Side-chain changes in a minibinder designed against a bacterial HIT family protein

The binder covered a surface of the target, a bacterial HIT family protein, where loops, a short stretch of strand and a helix brought hydrophobic side chains together within a charged rim. Every structure and outcome described here was computed, and none was measured.

Target sequence: MPRATNELYKGPGGTVVLPRKLFLDRADGGHLIVYPPKRVWEQSELSAVELAHWSFLVAAVGRAMIDVLPQLEGGCVNYFEAGNWALNDAAPPKGPKRALEHRRVHMHIFGRSRTAKHPAWRWGEAPKLPDYRDRNNWGKGFRPLEAKECSAIIKRARALLEGRYAAT

Starting binder, 70 residues: MKYEVLVIQTVTGYDENGELLGQMSEVIVQEVDSEEDYSSDFDEEFEEEIKEDYGDNYKSKTEVAVDEID

Co-folded model of the target and the binder:
Amino acid sequence: MPRATNELYKGPGGTVVLPRKLFLDRADGGHLIVYPPKRVWEQSELSAVELAHWSFLVAAVGRAMIDVLPQLEGGCVNYFEAGNWALNDAAPPKGPKRALEHRRVHMHIFGRSRTAKHPAWRWGEAPKLPDYRDRNNWGKGFRPLEAKECSAIIKRARALLEGRYAAT
Amino acid sequence: MKYEVLVIQTVTGYDENGELLGQMSEVIVQEVDSEEDYSSDFDEEFEEEIKEDYGDNYKSKTEVAVDEID
Repeated sequence: MPRATNELYKGPGGTVVLPRKLFLDRADGGHLIVYPPKRVWEQSELSAVELAHWSFLVAAVGRAMIDVLPQLEGGCVNYFEAGNWALNDAAPPKGPKRALEHRRVHMHIFGRSRTAKHPAWRWGEAPKLPDYRDRNNWGKGFRPLEAKECSAIIKRARALLEGRYAAT
Repeated sequence: MKYEVLVIQTVTGYDENGELLGQMSEVIVQEVDSEEDYSSDFDEEFEEEIKEDYGDNYKSKTEVAVDEID
């Protein structure tokens, strides 16, 4: 069941969120999510203006993570949007899934550190994302980005949005 | 003068043997007139999620970042 997520920033491009349950540790690169300005099944359902602003926010956050987080020096970010392919009628709660609640575009942004220690995030290898059904074993012991890191990332992303990515 | 205050409350949960179960965070963003005028009380929904996942076996940490916005 979807719950309210931790919103760090809201603007024309959507919402930046610190996930409550993480796919990787902050030391290995950190994890943020960027939602578009409206709930859609597919990216192609966003208007041109919405898609542009969302794209700018996504890029600004990814760049800001690299700029702010020392563990990302010489590294990169990964942008991952998978849709909700795990949606099925047999999963709890049983029955037809309501599309607006279960099929929402969102962009995972994963920091990729050259010194990542967790085997799922080794530099030079494709990420090994968690099995959505095995939630109790994924995220165990992973640390979120810290408040000062999040604040600095949002501040930097805002600067990029107002400069490099200023909308017309 | 205005400030944007980011409060992150991180809860670390443990099982009955003291082994790490995981961590969760709650984020609160507030605009205040003084750097000291922010709230760090747990949200009721967050407290319920902590109890559901970790019971009473958890530790918490509060982190604050303050940014002047005027």

In the starting model, the binder's Leu6, Ile8 and Val27 covered a patch formed by the target's Leu8, Leu18, Ala147 and Cys150. Around it, acidic binder residues paired with the target's Arg3, Arg20, Lys21, Lys155 and Arg158. Each mutant was made from the running best, initially this design, and compared with it.

L21R altered a leucine in the binder's second strand that only grazed the target's Lys140 and Gly141. The mutant was level by the score and was not kept. The arginine merely brushed Lys140, suggesting that this position lay too far out to matter much.

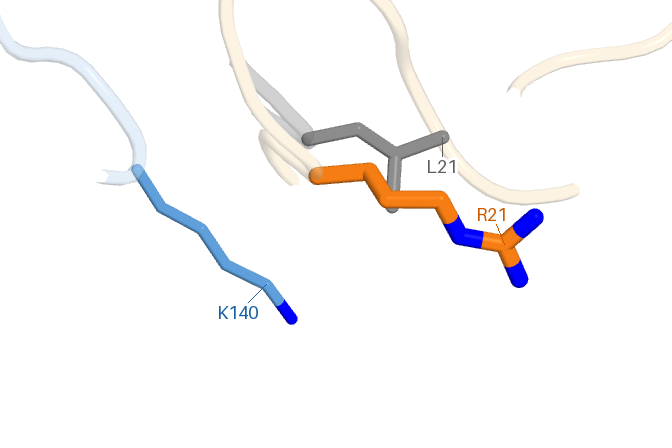
L21R near the target's Lys140, with the old side chain in gray, the new one in orange and target residues in blue. Only one of the repeated predictions is pictured each time, with dashes for its possible hydrogen bonds; the text follows the consensus of the predictions, so the two can differ.

S25A removed the hydroxyl from a second-strand serine that rested on the target's Pro144 and hydrogen-bonded through its backbone to Asn6. By the score nothing changed, and the serine stayed. Alanine preserved both contacts and added a main-chain bond with the target's Arg20, so the hydroxyl appeared dispensable.

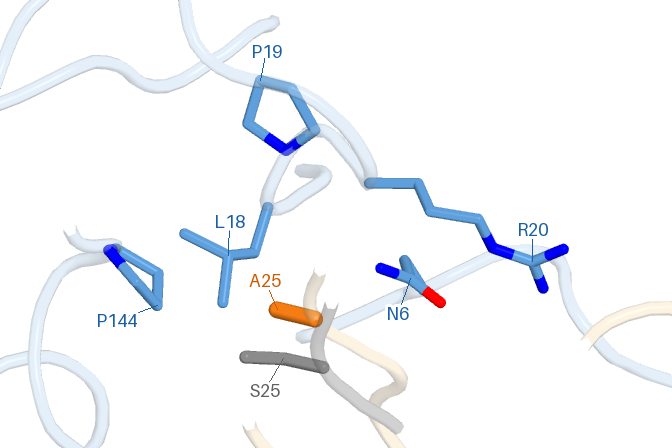
S25A among the target's Asn6, Arg20 and Pro144.

A65I enlarged a third-strand alanine lying against the target's Ala147 and Lys148. The mutant tied by the score and was set aside. Its placement on the target was uncertain, so the isoleucine's contacts could not be read.

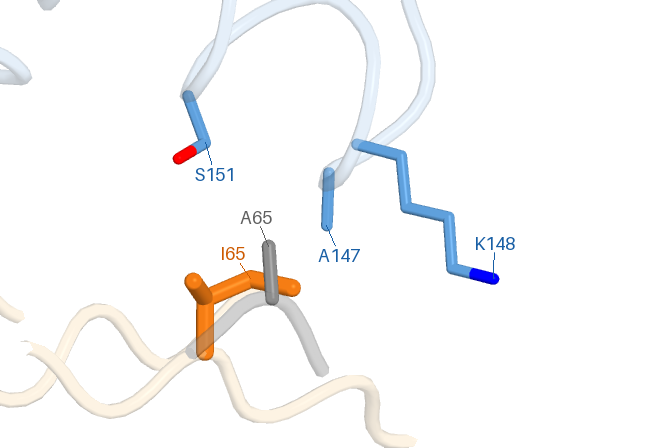
A65I beside the target's Ala147, Lys148 and Ser151.

I8F+G22S changed the first-strand isoleucine seated on the target's Leu18, Ala147 and Cys150, along with a second-strand glycine that skimmed Lys140 and Gly141. The pair was inferior by the score and was dropped. No reliable arrangement of the complex emerged. The ring may have crowded the hydrophobic patch, although losing the flexible glycine could also have been responsible.

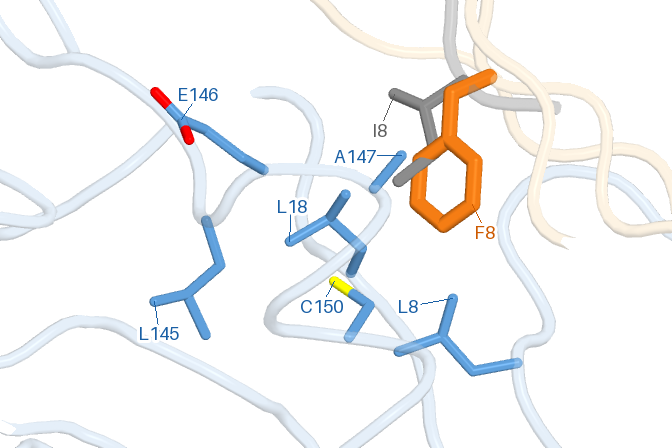
I8F at the target's Leu8, Leu18, Ala147 and Cys150.

E26R reversed the charge of a second-strand glutamate in faint contact with the target's Asn6. The running best stood, the mutant being comparable by the score. The arginine lay on the target's Ala4 and bonded to its backbone, but also approached the like-charged Arg20. Elsewhere, the binder's Leu20 and Ile28 gained contacts while its Gln23 left the target's Arg143; these effects may have cancelled.

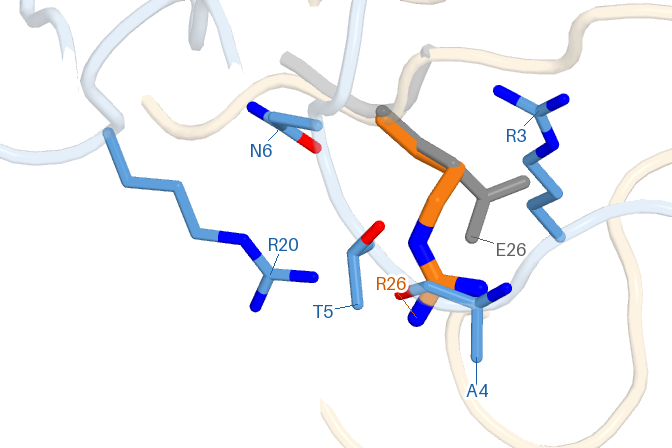
E26R near the target's Ala4, Asn6 and Arg20.

L6M+L20I replaced a first-strand leucine touching the target's Leu8, Ala147, Cys150 and Ser151, and a loop leucine touching Gly141. The score did not separate this mutant from the running best, which was retained. Methionine held the same contacts except Ala147, while isoleucine only grazed the target's loop. A flexible hydrophobic chain evidently could stand in at position 6.

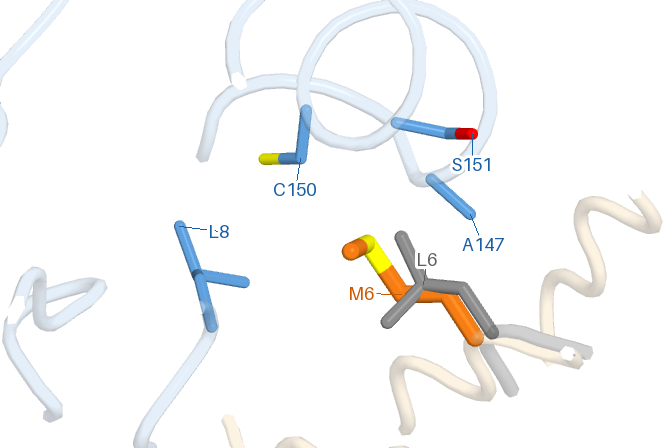
L6M against the target's Leu8, Ala147, Cys150 and Ser151.

M24F+F46K changed two binder residues near the target's Arg20: a second-strand methionine that brushed it and a helix phenylalanine that packed against it. The result was a draw by the score, and neither change was kept. The new phenylalanine lay on Arg20, the lysine brought a like charge close, and the binder's Glu49 and Asp53 lost their salt bridges to Arg20 and Lys21. The relocated ring and new contacts with the target's Ala4 and Thr5 may have compensated.

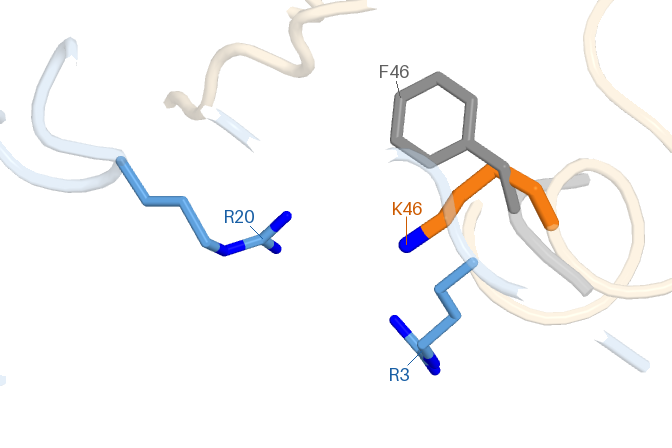
F46K near the target's Arg3 and Arg20, with the old binder superposed on the new pose.

L21I returned to the binder leucine at the fringe of the target's Lys140 and Gly141. It made no difference by the score and was not adopted. Isoleucine barely reached the target's Asn136 and Lys140, again suggesting a peripheral position.

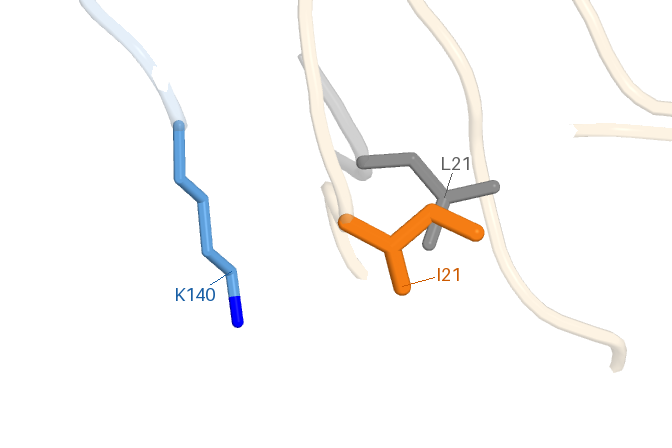
L21I near the target's Lys140.

V27I+E63P altered the second-strand valine on the target's Asn6, Leu8 and Leu18, and a third-strand glutamate lying against the like-charged Glu146. By the score this mutant was inferior, and it was discarded. It could not be placed with confidence. Proline, which lacks a backbone amide hydrogen, may have disturbed the strand, or isoleucine may have overfilled the valine's site.

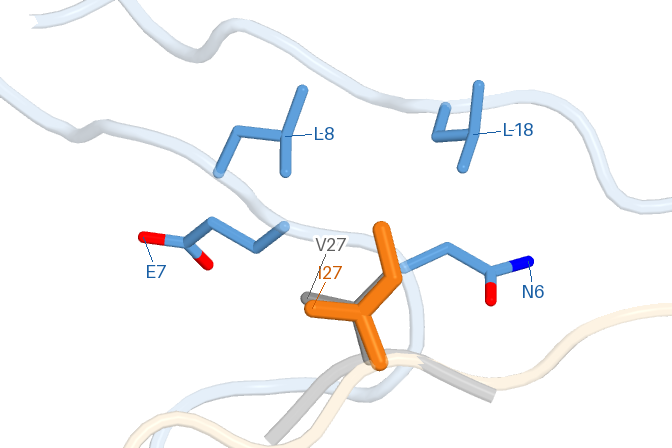
V27I among the target's Asn6, Leu8 and Leu18.

D43S removed a negative charge from a binder loop residue with no persistent target contact. The mutant proved superior by the score and became the running best. The serine only brushed the target's Thr5, which did not explain the gain; an indirect effect on the loop was possible.

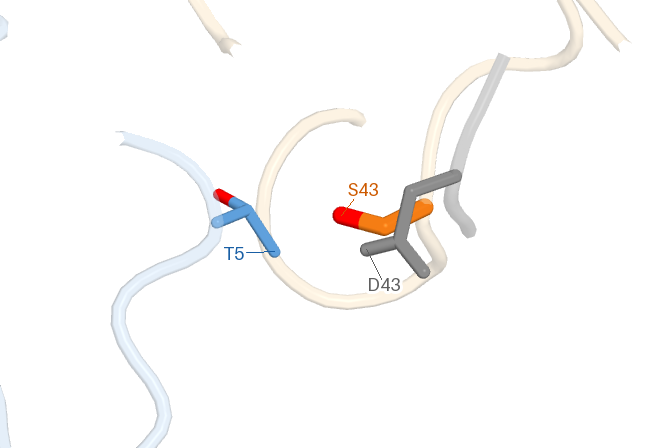
D43S near the target's Thr5.

Q23W+D53L replaced a second-strand glutamine resting on the target's Arg143 and a helix aspartate paired with Lys21. Inferior by the score, the mutant was abandoned, and its position on the target was poorly defined. Tryptophan may have been too bulky beside the target's loop, but the simultaneous exchange of a charge for a hydrophobic group left the cause unresolved.

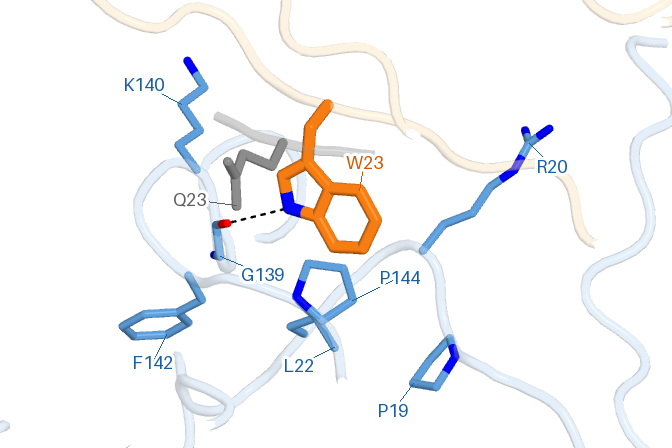
Q23W near the target's Pro19, Lys140, Phe142 and Pro144.

Q23I changed the same binder glutamine on the target's Arg143, this time alone. It was far superior by the score and was carried forward with D43S. Isoleucine packed against the target's Gly141 and formed a main-chain hydrogen bond with Lys140. A compact, β-branched side chain favors strand geometry, and probably let this part of the binder settle against the loop where glycine left room.

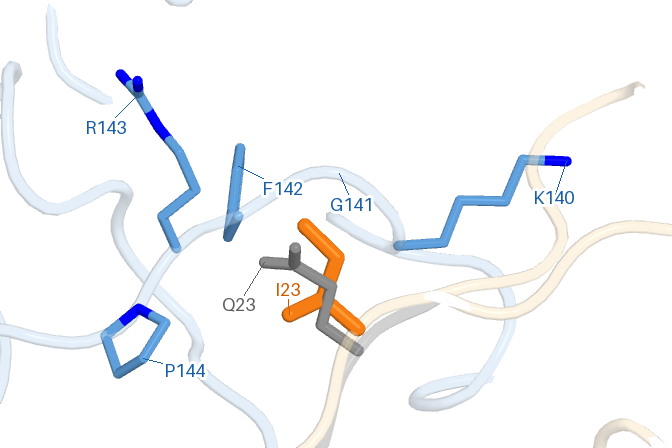
Q23I along the target's loop from Lys140 to Pro144.

I28E put a charge in place of a second-strand isoleucine that had no lasting contact with the target. The mutant was equivalent by the score and was not retained. Glutamate found no steady partner either, as expected for a position outside the interface.

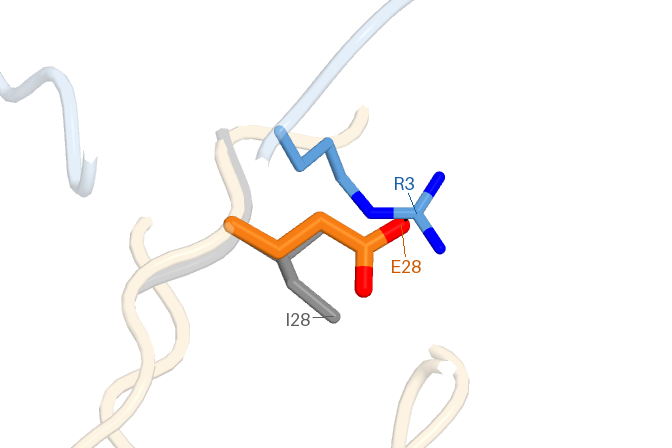
I28E near the target's Arg3.

V64W enlarged a third-strand valine that skimmed the target's Ala147 and Lys148. By the score the two designs were even, and valine remained. Tryptophan touched the same residues just as lightly, so its bulk apparently added little, and the binder's Ile8 lost contact with the target's Cys150.

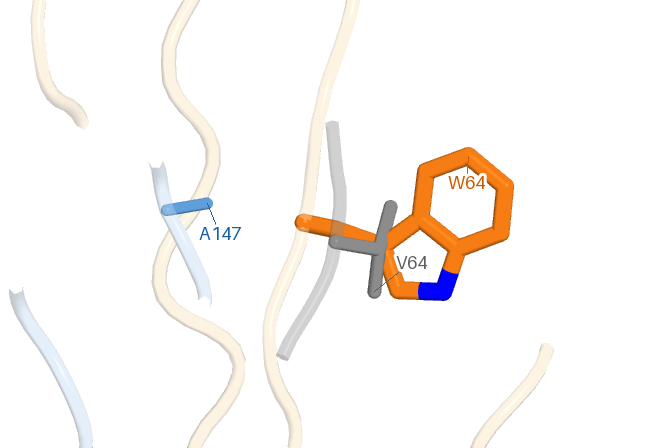
V64W near the target's Ala147.

E26D shortened the binder's Glu26, which by now formed a salt bridge with the target's Arg20. The change was neutral by the score and was left out. Aspartate preserved the bridge, though the earlier tolerance of arginine suggested that little depended on it.

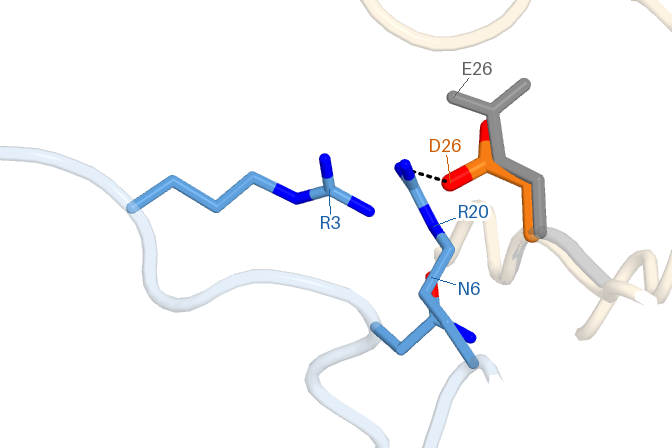
E26D near the target's Arg3, Asn6 and Arg20.

M24L replaced the binder's Met24, which now lay across the target's Arg20 and Lys21. The mutant matched the running best by the score without displacing it. Leucine made no steady contact, and the binder's Ser25, Glu26 and Asp53 lost polar interactions with those two residues, while Ser25 gained a hydrogen bond to the target's Asn6. The contacts did not explain why these losses cost so little.

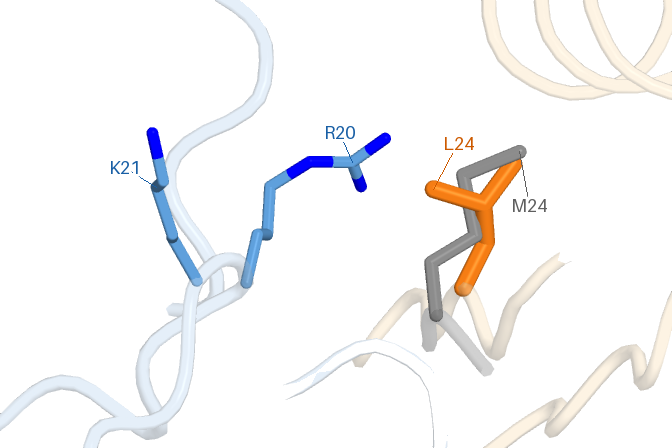
M24L beside the target's Arg20 and Lys21.

S25A+F46Y changed the binder serine whose backbone bonded to the target's Asn6 and Arg20, and the helix phenylalanine on Arg20. The combination was superior by the score, and both changes joined the running best. Alanine kept the backbone bonds and packed on the target's Pro144, tyrosine stayed on Arg20, and the binder's Ile23 gained contact with Arg143. A methyl group suits a proline ring, and tyrosine suits arginine's flat, charged end. S25A alone had been neutral in an earlier background and F46Y was never isolated, so neither could be credited separately.

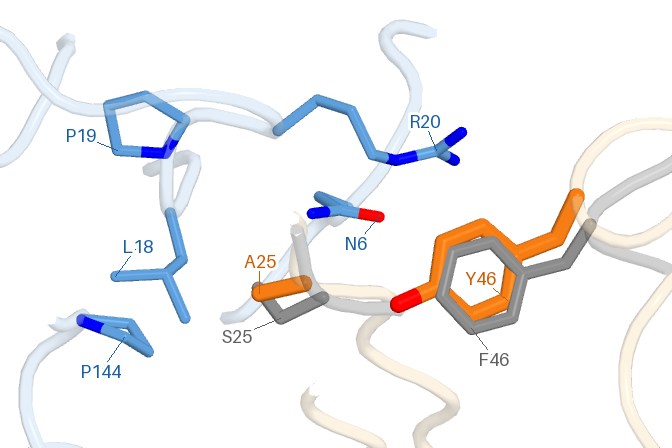
S25A+F46Y with the target's Asn6, Leu18, Arg20 and Pro144.

A25L enlarged that binder alanine, which sat on the target's Pro144 with its backbone bonded to Asn6 and Arg20. The mutant was far inferior by the score, and alanine was kept. Leucine reached the target's Leu18, Arg20 and Pro144, but lost the bond to Asn6 and the main-chain pairing with Arg20. The binder's Thr10, Ile23 and Met24 also came away from the target's Pro144, Arg143 and Arg20, respectively. Despite new contacts elsewhere, leucine probably wedged open a space that fitted only small residues.

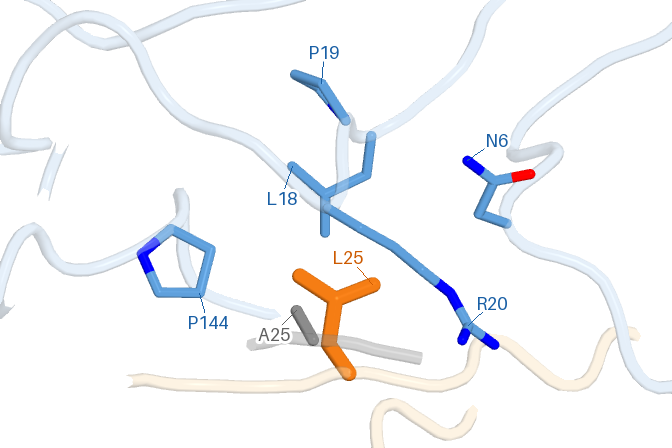
A25L among the target's Asn6, Leu18, Arg20 and Pro144.

V64L revisited the binder valine at the edge of the target's Ala147 and Lys148. It was indistinguishable by the score and was not taken up. Like tryptophan, leucine only grazed them, suggesting little role for this side chain at the interface.

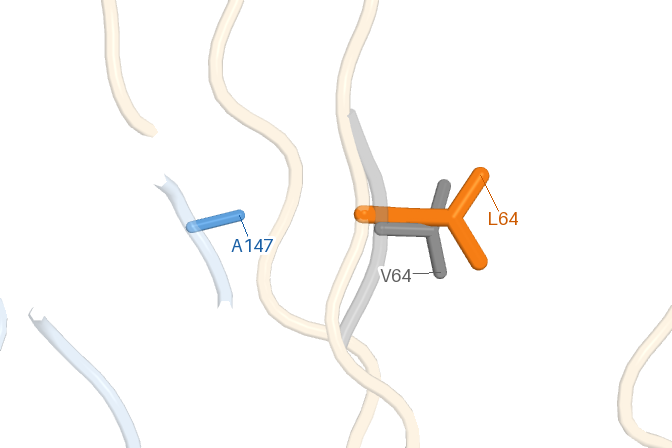
V64L near the target's Ala147.

The best design overall carried Q23I+S25A+D43S+F46Y. It was far superior to the starting design by the score, and its interface was predicted with confidence.

Final binder: MKYEVLVIQTVTGYDENGELLGIMAEVIVQEVDSEEDYSSDFSEEYEEEIKEDYGDNYKSKTEVAVDEID

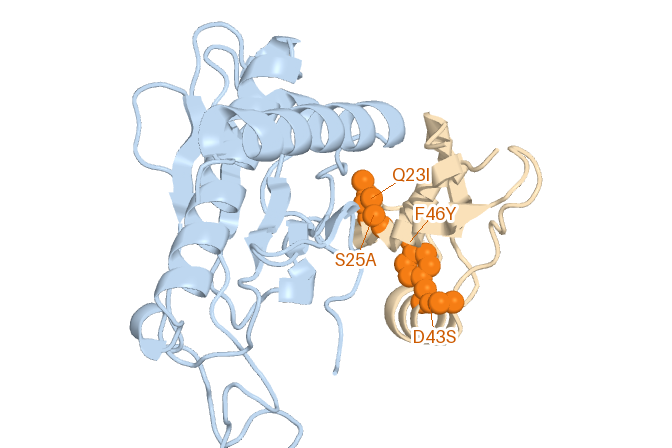
The final complex, with the target in pale blue, the binder in pale orange and the side chains that differ from the start as orange spheres.

For this target, the predictions favored a binder whose second strand lay close against the surface. Position 23 was best served by a compact, branched hydrophobic residue against the target's Gly141 and Arg143. Position 25 needed to stay small, as alanine or serine, over Pro144, apparently so that its backbone could bond to Asn6 and Arg20. The binder's Leu6, Ile8 and Val27 supplied aliphatic cover for the target's Leu8, Leu18, Ala147 and Cys150, and serine was preferred to aspartate at binder position 43 for unclear reasons.

At the rim, the best model placed the binder's Tyr46 on the target's Arg20, with Glu26, Glu49, Asp53 and Asp67 pairing with the target's Arg20, Lys21 and Lys155, although several of these bridges could be lost without evident cost. Changes at binder positions 21, 28 and 64 brought no benefit. The predictions argued most clearly against bulk at position 25. They also suggested caution with large rings at 8 and 23, isoleucine at 27 and proline at 63, though each was tested only alongside another change.